Biochemist: The target is D-aminoacyl-tRNA deacylase from Acaryochloris marina.

Target sequence: MRIILQRVNESRVEVAGQIIGRIEKGLNLLVGITPSDTDQEVAWMARKCLELRIFPDQSGKLSQSVQDIEGGLLVISQFTLYGDCRKGRRPSFDKAAPGAMAEQIYEQFVTKLRASGLQVETGQFGAMMNVYIENDGPVTLILEREAESER

Starting binder: GKQLIIVVKVPKEDEDGTEMIVIFEFDSVEEMEANAEEAENIAKKLEKKYGVDIKVEFKGNKIIVRIKGSNADNVEDAIDEIVRAVIQKWLSLQ

Predicted complex (target, then binder):
Amino acid sequence: MRIILQRVNESRVEVAGQIIGRIEKGLNLLVGITPSDTDQEVAWMARKCLELRIFPDQSGKLSQSVQDIEGGLLVISQFTLYGDCRKGRRPSFDKAAPGAMAEQIYEQFVTKLRASGLQVETGQFGAMMNVYIENDGPVTLILEREAESER
Amino acid sequence: GKQLIIVVKVPKEDEDGTEMIVIFEFDSVEEMEANAEEAENIAKKLEKKYGVDIKVEFKGNKIIVRIKGSNADNVEDAIDEIVRAVIQKWLSLQ
């Protein structure tokens, strides 16, 4: 499972010229799913996104999580996070989960985030989306966790 | 503007414990060098604080930090603390 996590002042997603998800201060999450992802990867990623302290307190110290500030989460499926360009000019996406599997795991991840009680906005899985991101900083993290290999 | 990209990898949990890797990628070697001494100093403090092994490497515009320990929570806490410290210093230099 791969997540690009960005601290934002605001973020939104549009499909066919319509805003279908929008947040103000919080986190923009681009989410890539791989076939080996289990509930363990999903739970770890959700906990990490919710608990990571990258928001400043009144003194400017990074002491607050998105939960502490009661911020928003915009959660966007992005299979191209598993793009591999190292071997030729055409990206390979062989490590990305198939559509139906990816959608199921993505929805489990969104459900875990919603259990926090924060505002959780989503895009439309599999749609062509325009994502508008006002990165605050910028502060960008790439979180990577994969299950142990099974035979 | 200038960017700092932070990659946090959880490569493996096995019988020997937990290893996590964080990579700080700066816009230039010069920016990496400006943050190198503090990254090393924080790493040494966190080794003692959490009882973990931390190795710091420098490659081009990157600071690569490998954290190993038998207690997964201590490894994660060390990662979280070094990530915050580097972000906070980098933002202060903007």

Structural biologist: All structures and binding outcomes here are computed, not measured.

Biochemist: What does V10Y+E76Q+R84F+I87M do to the binder?

Structural biologist: Binder Val10 touches target Trp44, Glu144 and Arg145. Binder Glu76 makes salt bridges to target Arg47 and Lys48, while binder Arg84 and Ile87 share target Leu62. Computed binding goes down sharply. The binder shifts, losing those bridges, and its Phe84 and Met87 meet target Leu52. Lost charge pairing may contribute, but no edit is isolated.

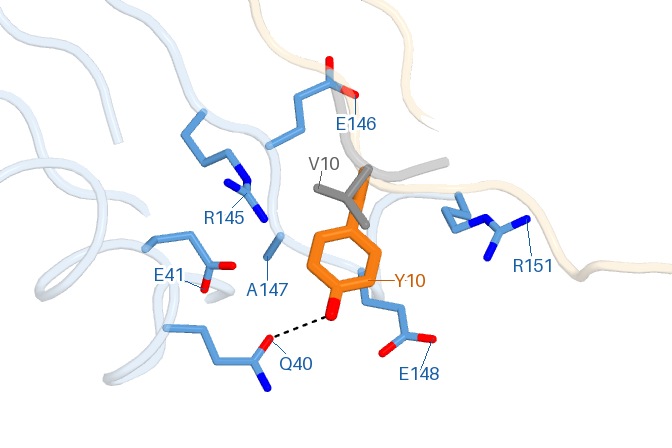
V10Y near target Gln40 and Arg145, with the old binder overlaid on the new pose (old side chain gray, new orange, target blue). Each close-up shows one of several predicted models, with close polar atoms joined by dashes; the text follows the consensus of the predictions, so the two can differ.

Biochemist: And E76M+Q88D?

Structural biologist: Besides its salt bridges, binder Glu76 hydrogen-bonds to target Trp44; binder Gln88 bonds to the backbone of target Gly60 and Leu62. This candidate is far less likely to bind, by the model. No reliable placement emerges, perhaps because two polar anchors change together.

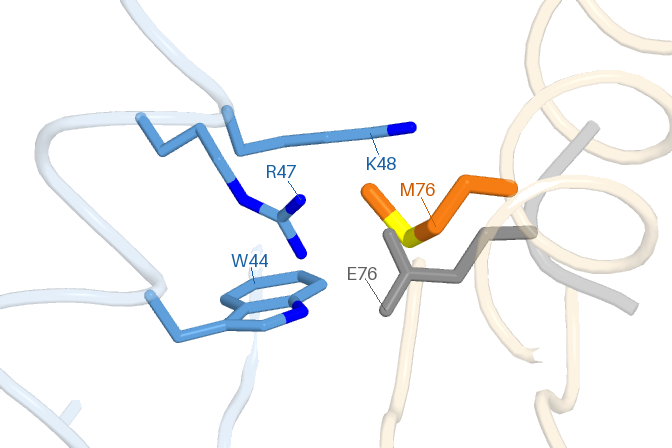
E76M with target Trp44, Arg47 and Lys48.

Biochemist: What about I6V?

Structural biologist: Ile6, in the binder's first strand, pairs its backbone with target Thr140 and Ile142 and rests against Leu141. Computed binding goes up, making this the best design so far. Valine keeps the same contacts, so they don't explain the gain; one less carbon may simply fit better.

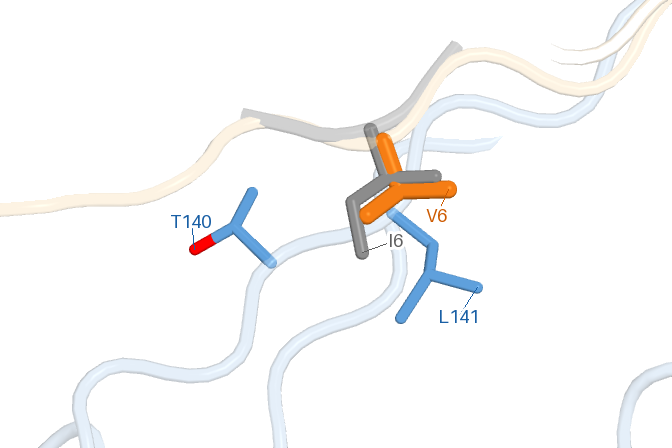
I6V beside target Thr140 and Leu141.

Biochemist: With that carried forward, what does I5N+V8A do?

Structural biologist: On the same binder strand, Ile5 touches target Ile142 and Val8 touches target Leu143. Computed binding drops steeply. Binder Asn5 keeps its partner, but Ala8 loses its side-chain contact, and neighboring backbone bonds disappear. Reduced hydrophobic packing probably loosens the paired strands.

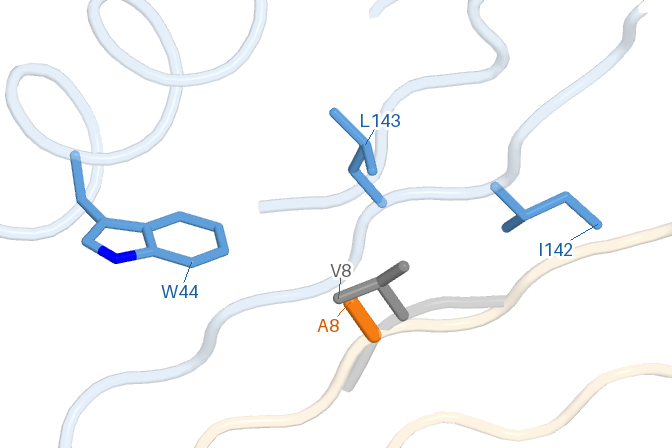
V8A with target Trp44, Ile142 and Leu143.

Biochemist: How does D27E fare?

Structural biologist: Asp27 sits in a binder loop without lasting target contact. The model finds binding less likely. Glutamate finds no partner either, and the small rearrangements elsewhere offer no clear explanation.

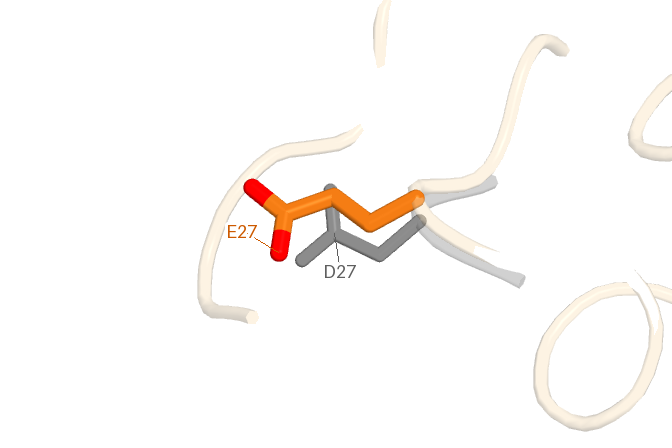
D27E, with no target residue close enough to draw.

Biochemist: And W90Y?

Structural biologist: Trp90, on the binder's second helix, lies against target Pro138. Computed binding goes down. Tyrosine makes no stable contact, and binder Ile87 leaves target Val139, suggesting that the smaller ring supports this patch less well.

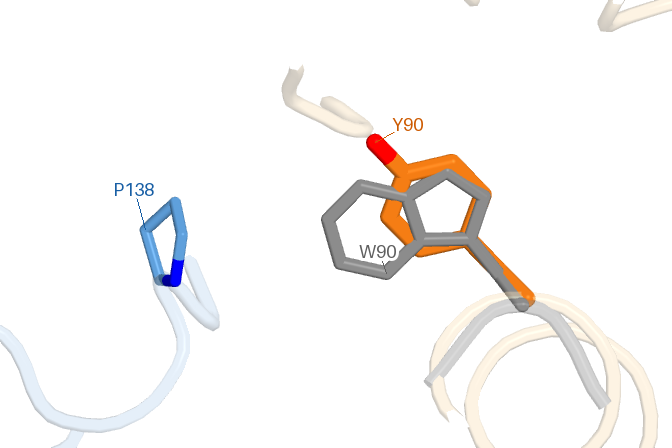
W90Y near target Pro138.

Biochemist: What happens with E15N?

Structural biologist: Glu15, in a binder loop, forms a salt bridge with target Arg151. Computed binding is essentially unchanged, and the edit is dropped. Binder Asn15 makes a backbone hydrogen bond with target Glu148 instead, so the bridge seems replaceable.

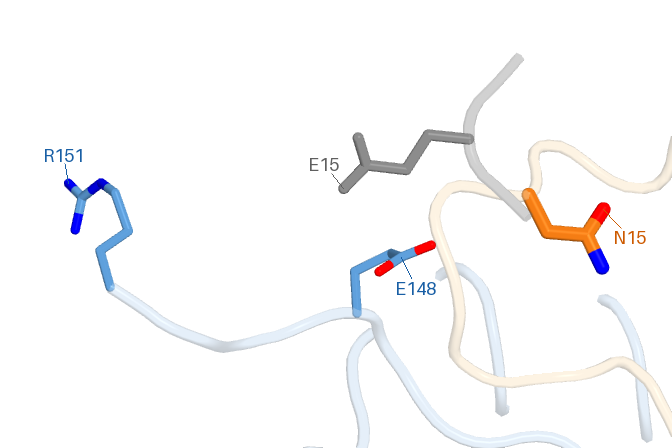
E15N with target Glu148 and Arg151.

Biochemist: And R84L+I87L?

Structural biologist: Binder Arg84 lies against target Arg53, and binder Ile87 against target Leu62 and Val139. By the model, binding becomes much less likely. The binder sits differently, with both leucines on target Leu52. A more hydrophobic helix face may favor another placement.

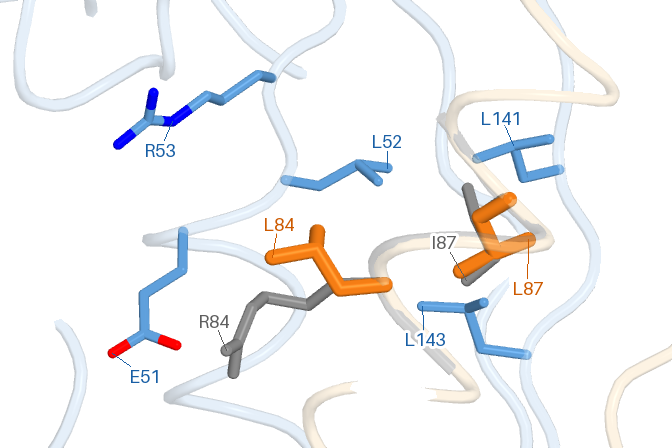
R84L+I87L near target Leu52, Arg53 and Leu143, with the old binder overlaid on the new pose.

Biochemist: What about I87M alone?

Structural biologist: The starting point is again binder Ile87 on target Leu62 and Val139. Computed binding falls. Methionine also reaches target Ile54 and Leu141, but binder Gln88 loses packing against target Lys61 and Leu62. The longer, flexible side chain may disturb its neighbor.

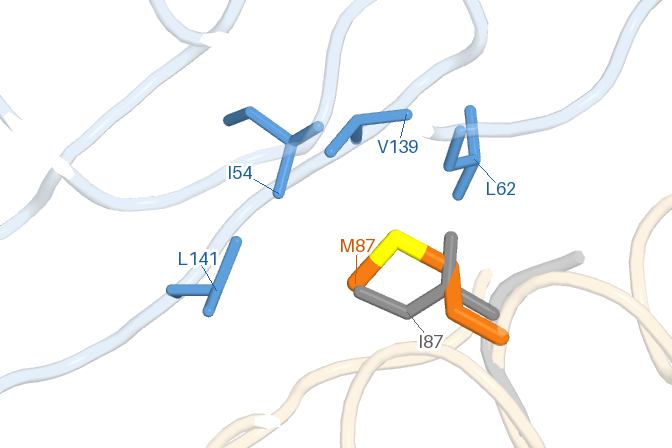
I87M among target Ile54, Leu62, Val139 and Leu141.

Biochemist: How about V7T+P11E+I42M+R84E?

Structural biologist: Binder Val7 touches target Ile142, binder Pro11 and Ile42 lack lasting target contacts, and binder Arg84 faces the likewise positive target Arg53. Computed binding rises, and this becomes the best design so far. Binder Thr7 and Glu84 keep those partners, while Glu11 and Met42 stay off the interface. Relief of charge repulsion is a plausible reason, though no single edit can take credit.

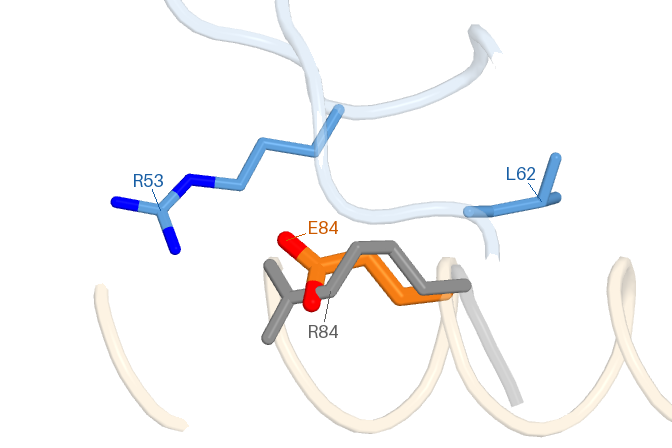
R84E beside target Arg53 and Leu62.

Biochemist: From there, what does V6L+T7V+E13D+E84Q do?

Structural biologist: Binder Val6, Thr7, Glu13 and Glu84 meet target Leu141, Ile142, Arg145 and Arg53, respectively. The candidate is far less likely to bind, by the model. All those partnerships survive, so the contacts explain little. Leucine's weaker strand preference or the charge lost at binder position 84 might matter.

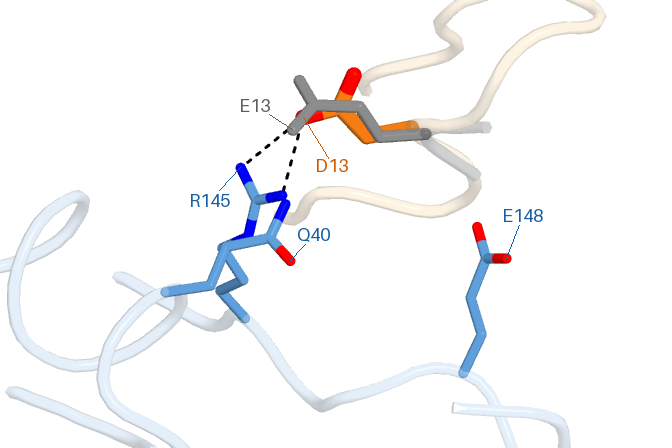
E13D with target Gln40, Arg145 and Glu148.

Biochemist: And I21L+M32R?

Structural biologist: Neither Ile21, in the binder's second strand, nor Met32, in its first helix, consistently touches the target. Computed binding goes down. Their replacements also stay clear, yet the binder shifts, its Leu4 replacing its Val6 against target Leu141. Altered packing within the binder may be responsible.

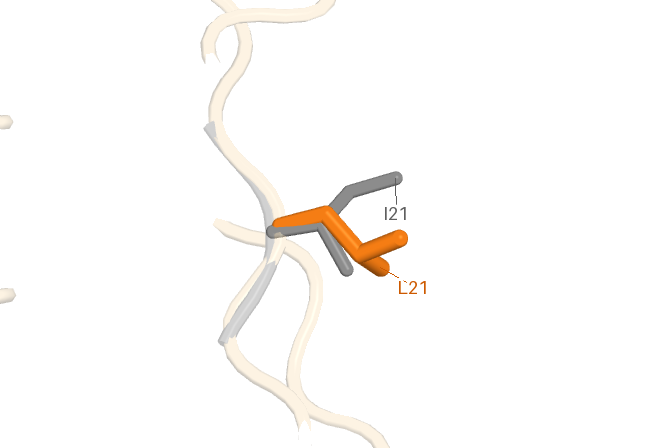
I21L, with the old binder overlaid on the new pose and no target residue nearby.

Biochemist: What about K9H+W90I?

Structural biologist: Binder Lys9 rests on target Glu144, and binder Trp90 now only grazes target Pro138. Binding is less likely, according to the model. Binder His9 adds a hydrogen bond to target Glu144, while binder Ile90 has no lasting partner. Losing either the positive charge or the large ring could be the cost.

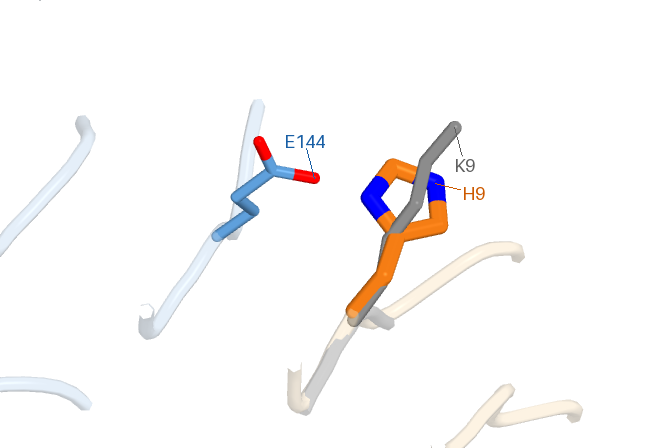
K9H beside target Glu144.

Biochemist: And M32R by itself?

Structural biologist: Binder Met32 is off the interface. Computed binding holds about level, and the edit isn't kept. Arginine makes no lasting target contact either. This points to I21L, alone or in combination, as the cause of the earlier pair's decline.

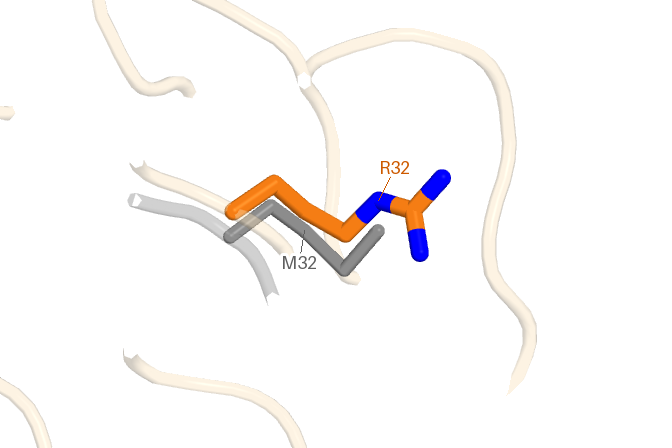
M32R, with no target residue within drawing range.

Biochemist: How does E25K+I79V fare?

Structural biologist: Glu25, in the binder's second strand, has no regular target partner, and Ile79, in its second helix, just brushes target Lys48. Computed binding goes up slightly, giving a new best design so far. Neither replacement holds a target contact, leaving the small gain unexplained.

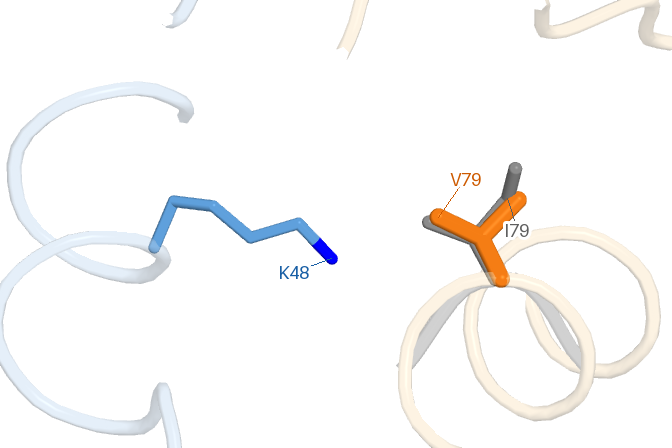
I79V near target Lys48.

Biochemist: Keeping those, what about Q88H?

Structural biologist: Binder Gln88 bonds to the backbone of target Gly60 and Leu62 and leans on Lys61. The model finds binding about as likely, and glutamine stays. Histidine only skims that loop, so those hydrogen bonds appear dispensable.

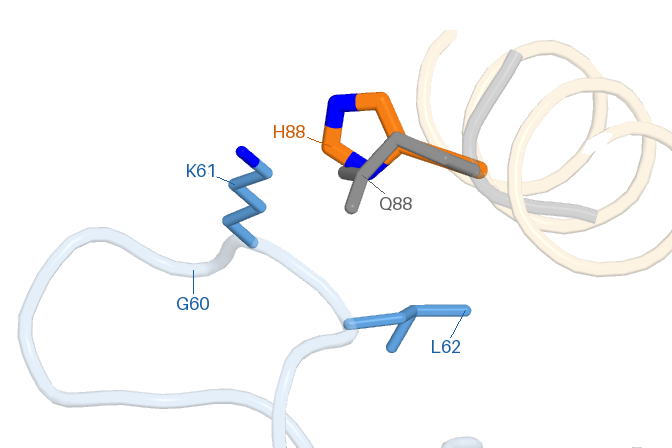
Q88H with target Gly60, Lys61 and Leu62.

Biochemist: And D14N+M20F+E84D+L91V?

Structural biologist: Binder Asp14 is near target Glu148, binder Met20 and Leu91 touch target Trp44 and Leu62, respectively, and binder Glu84 now has a salt bridge to target Arg53. Computed binding declines. The binder shifts: its Asn14 lacks a partner, its Phe20 meets target Arg145, its Asp84 pairs with target Lys48, and its Val91 adds target Val139. Aspartate may be too short for the original bridge, but the effects can't be separated.

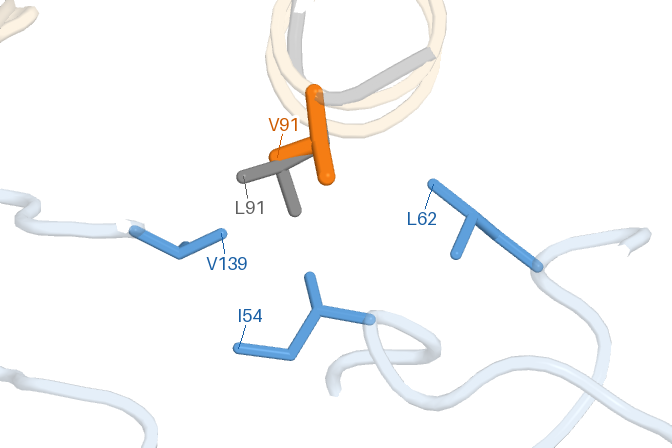
L91V near target Ile54, Leu62 and Val139, with the old binder overlaid on the new pose.

Biochemist: Which design is best overall?

Structural biologist: The one carrying I6V+V7T+P11E+E25K+I42M+I79V+R84E. By the model, it is far more likely to bind than the start, and its interface is confidently predicted.

Final binder: GKQLIVTVKVEKEDEDGTEMIVIFKFDSVEEMEANAEEAENMAKKLEKKYGVDIKVEFKGNKIIVRIKGSNADNVEDAVDEIVEAVIQKWLSLQ

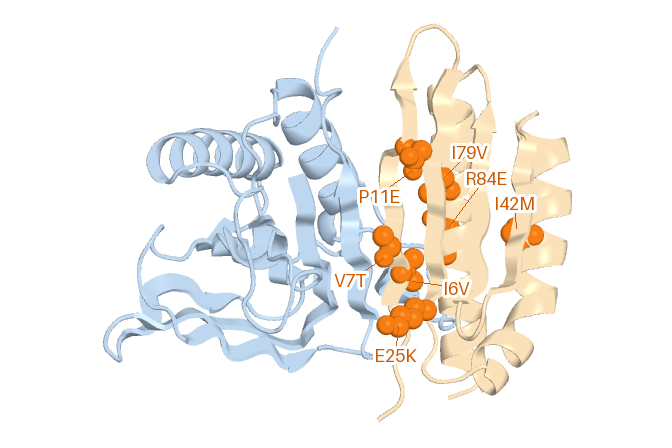
The final complex, with the target pale blue, the binder pale orange and side chains that differ from the start as orange spheres.

Biochemist: So what does this target want from a binder?

Structural biologist: The predictions favor a binder strand whose positions 6, 8 and 10 pair with the backbone of target Thr140, Ile142 and Glu144. Beta-branched side chains suit it, with valine preferred to isoleucine at 6.

On the binder's second helix, they favor acids facing the target's basic patch: glutamate at 76 for target Arg47 and Lys48, aspartate at 80 for Lys48, and glutamate at 84 for Arg53. Hydrophobic binder Ile87 and Leu91 cover target Leu62, and binder Met20 covers target Trp44. Binder position 88 tolerates glutamine or histidine. Many of these preferences rest on contacts or combined edits rather than isolated changes.

The predictions disfavor I87M, W90Y and D27E individually. Less certainly, they argue against trimming the strand's hydrophobic side chains, removing the helix's acids, or making binder position 84 hydrophobic.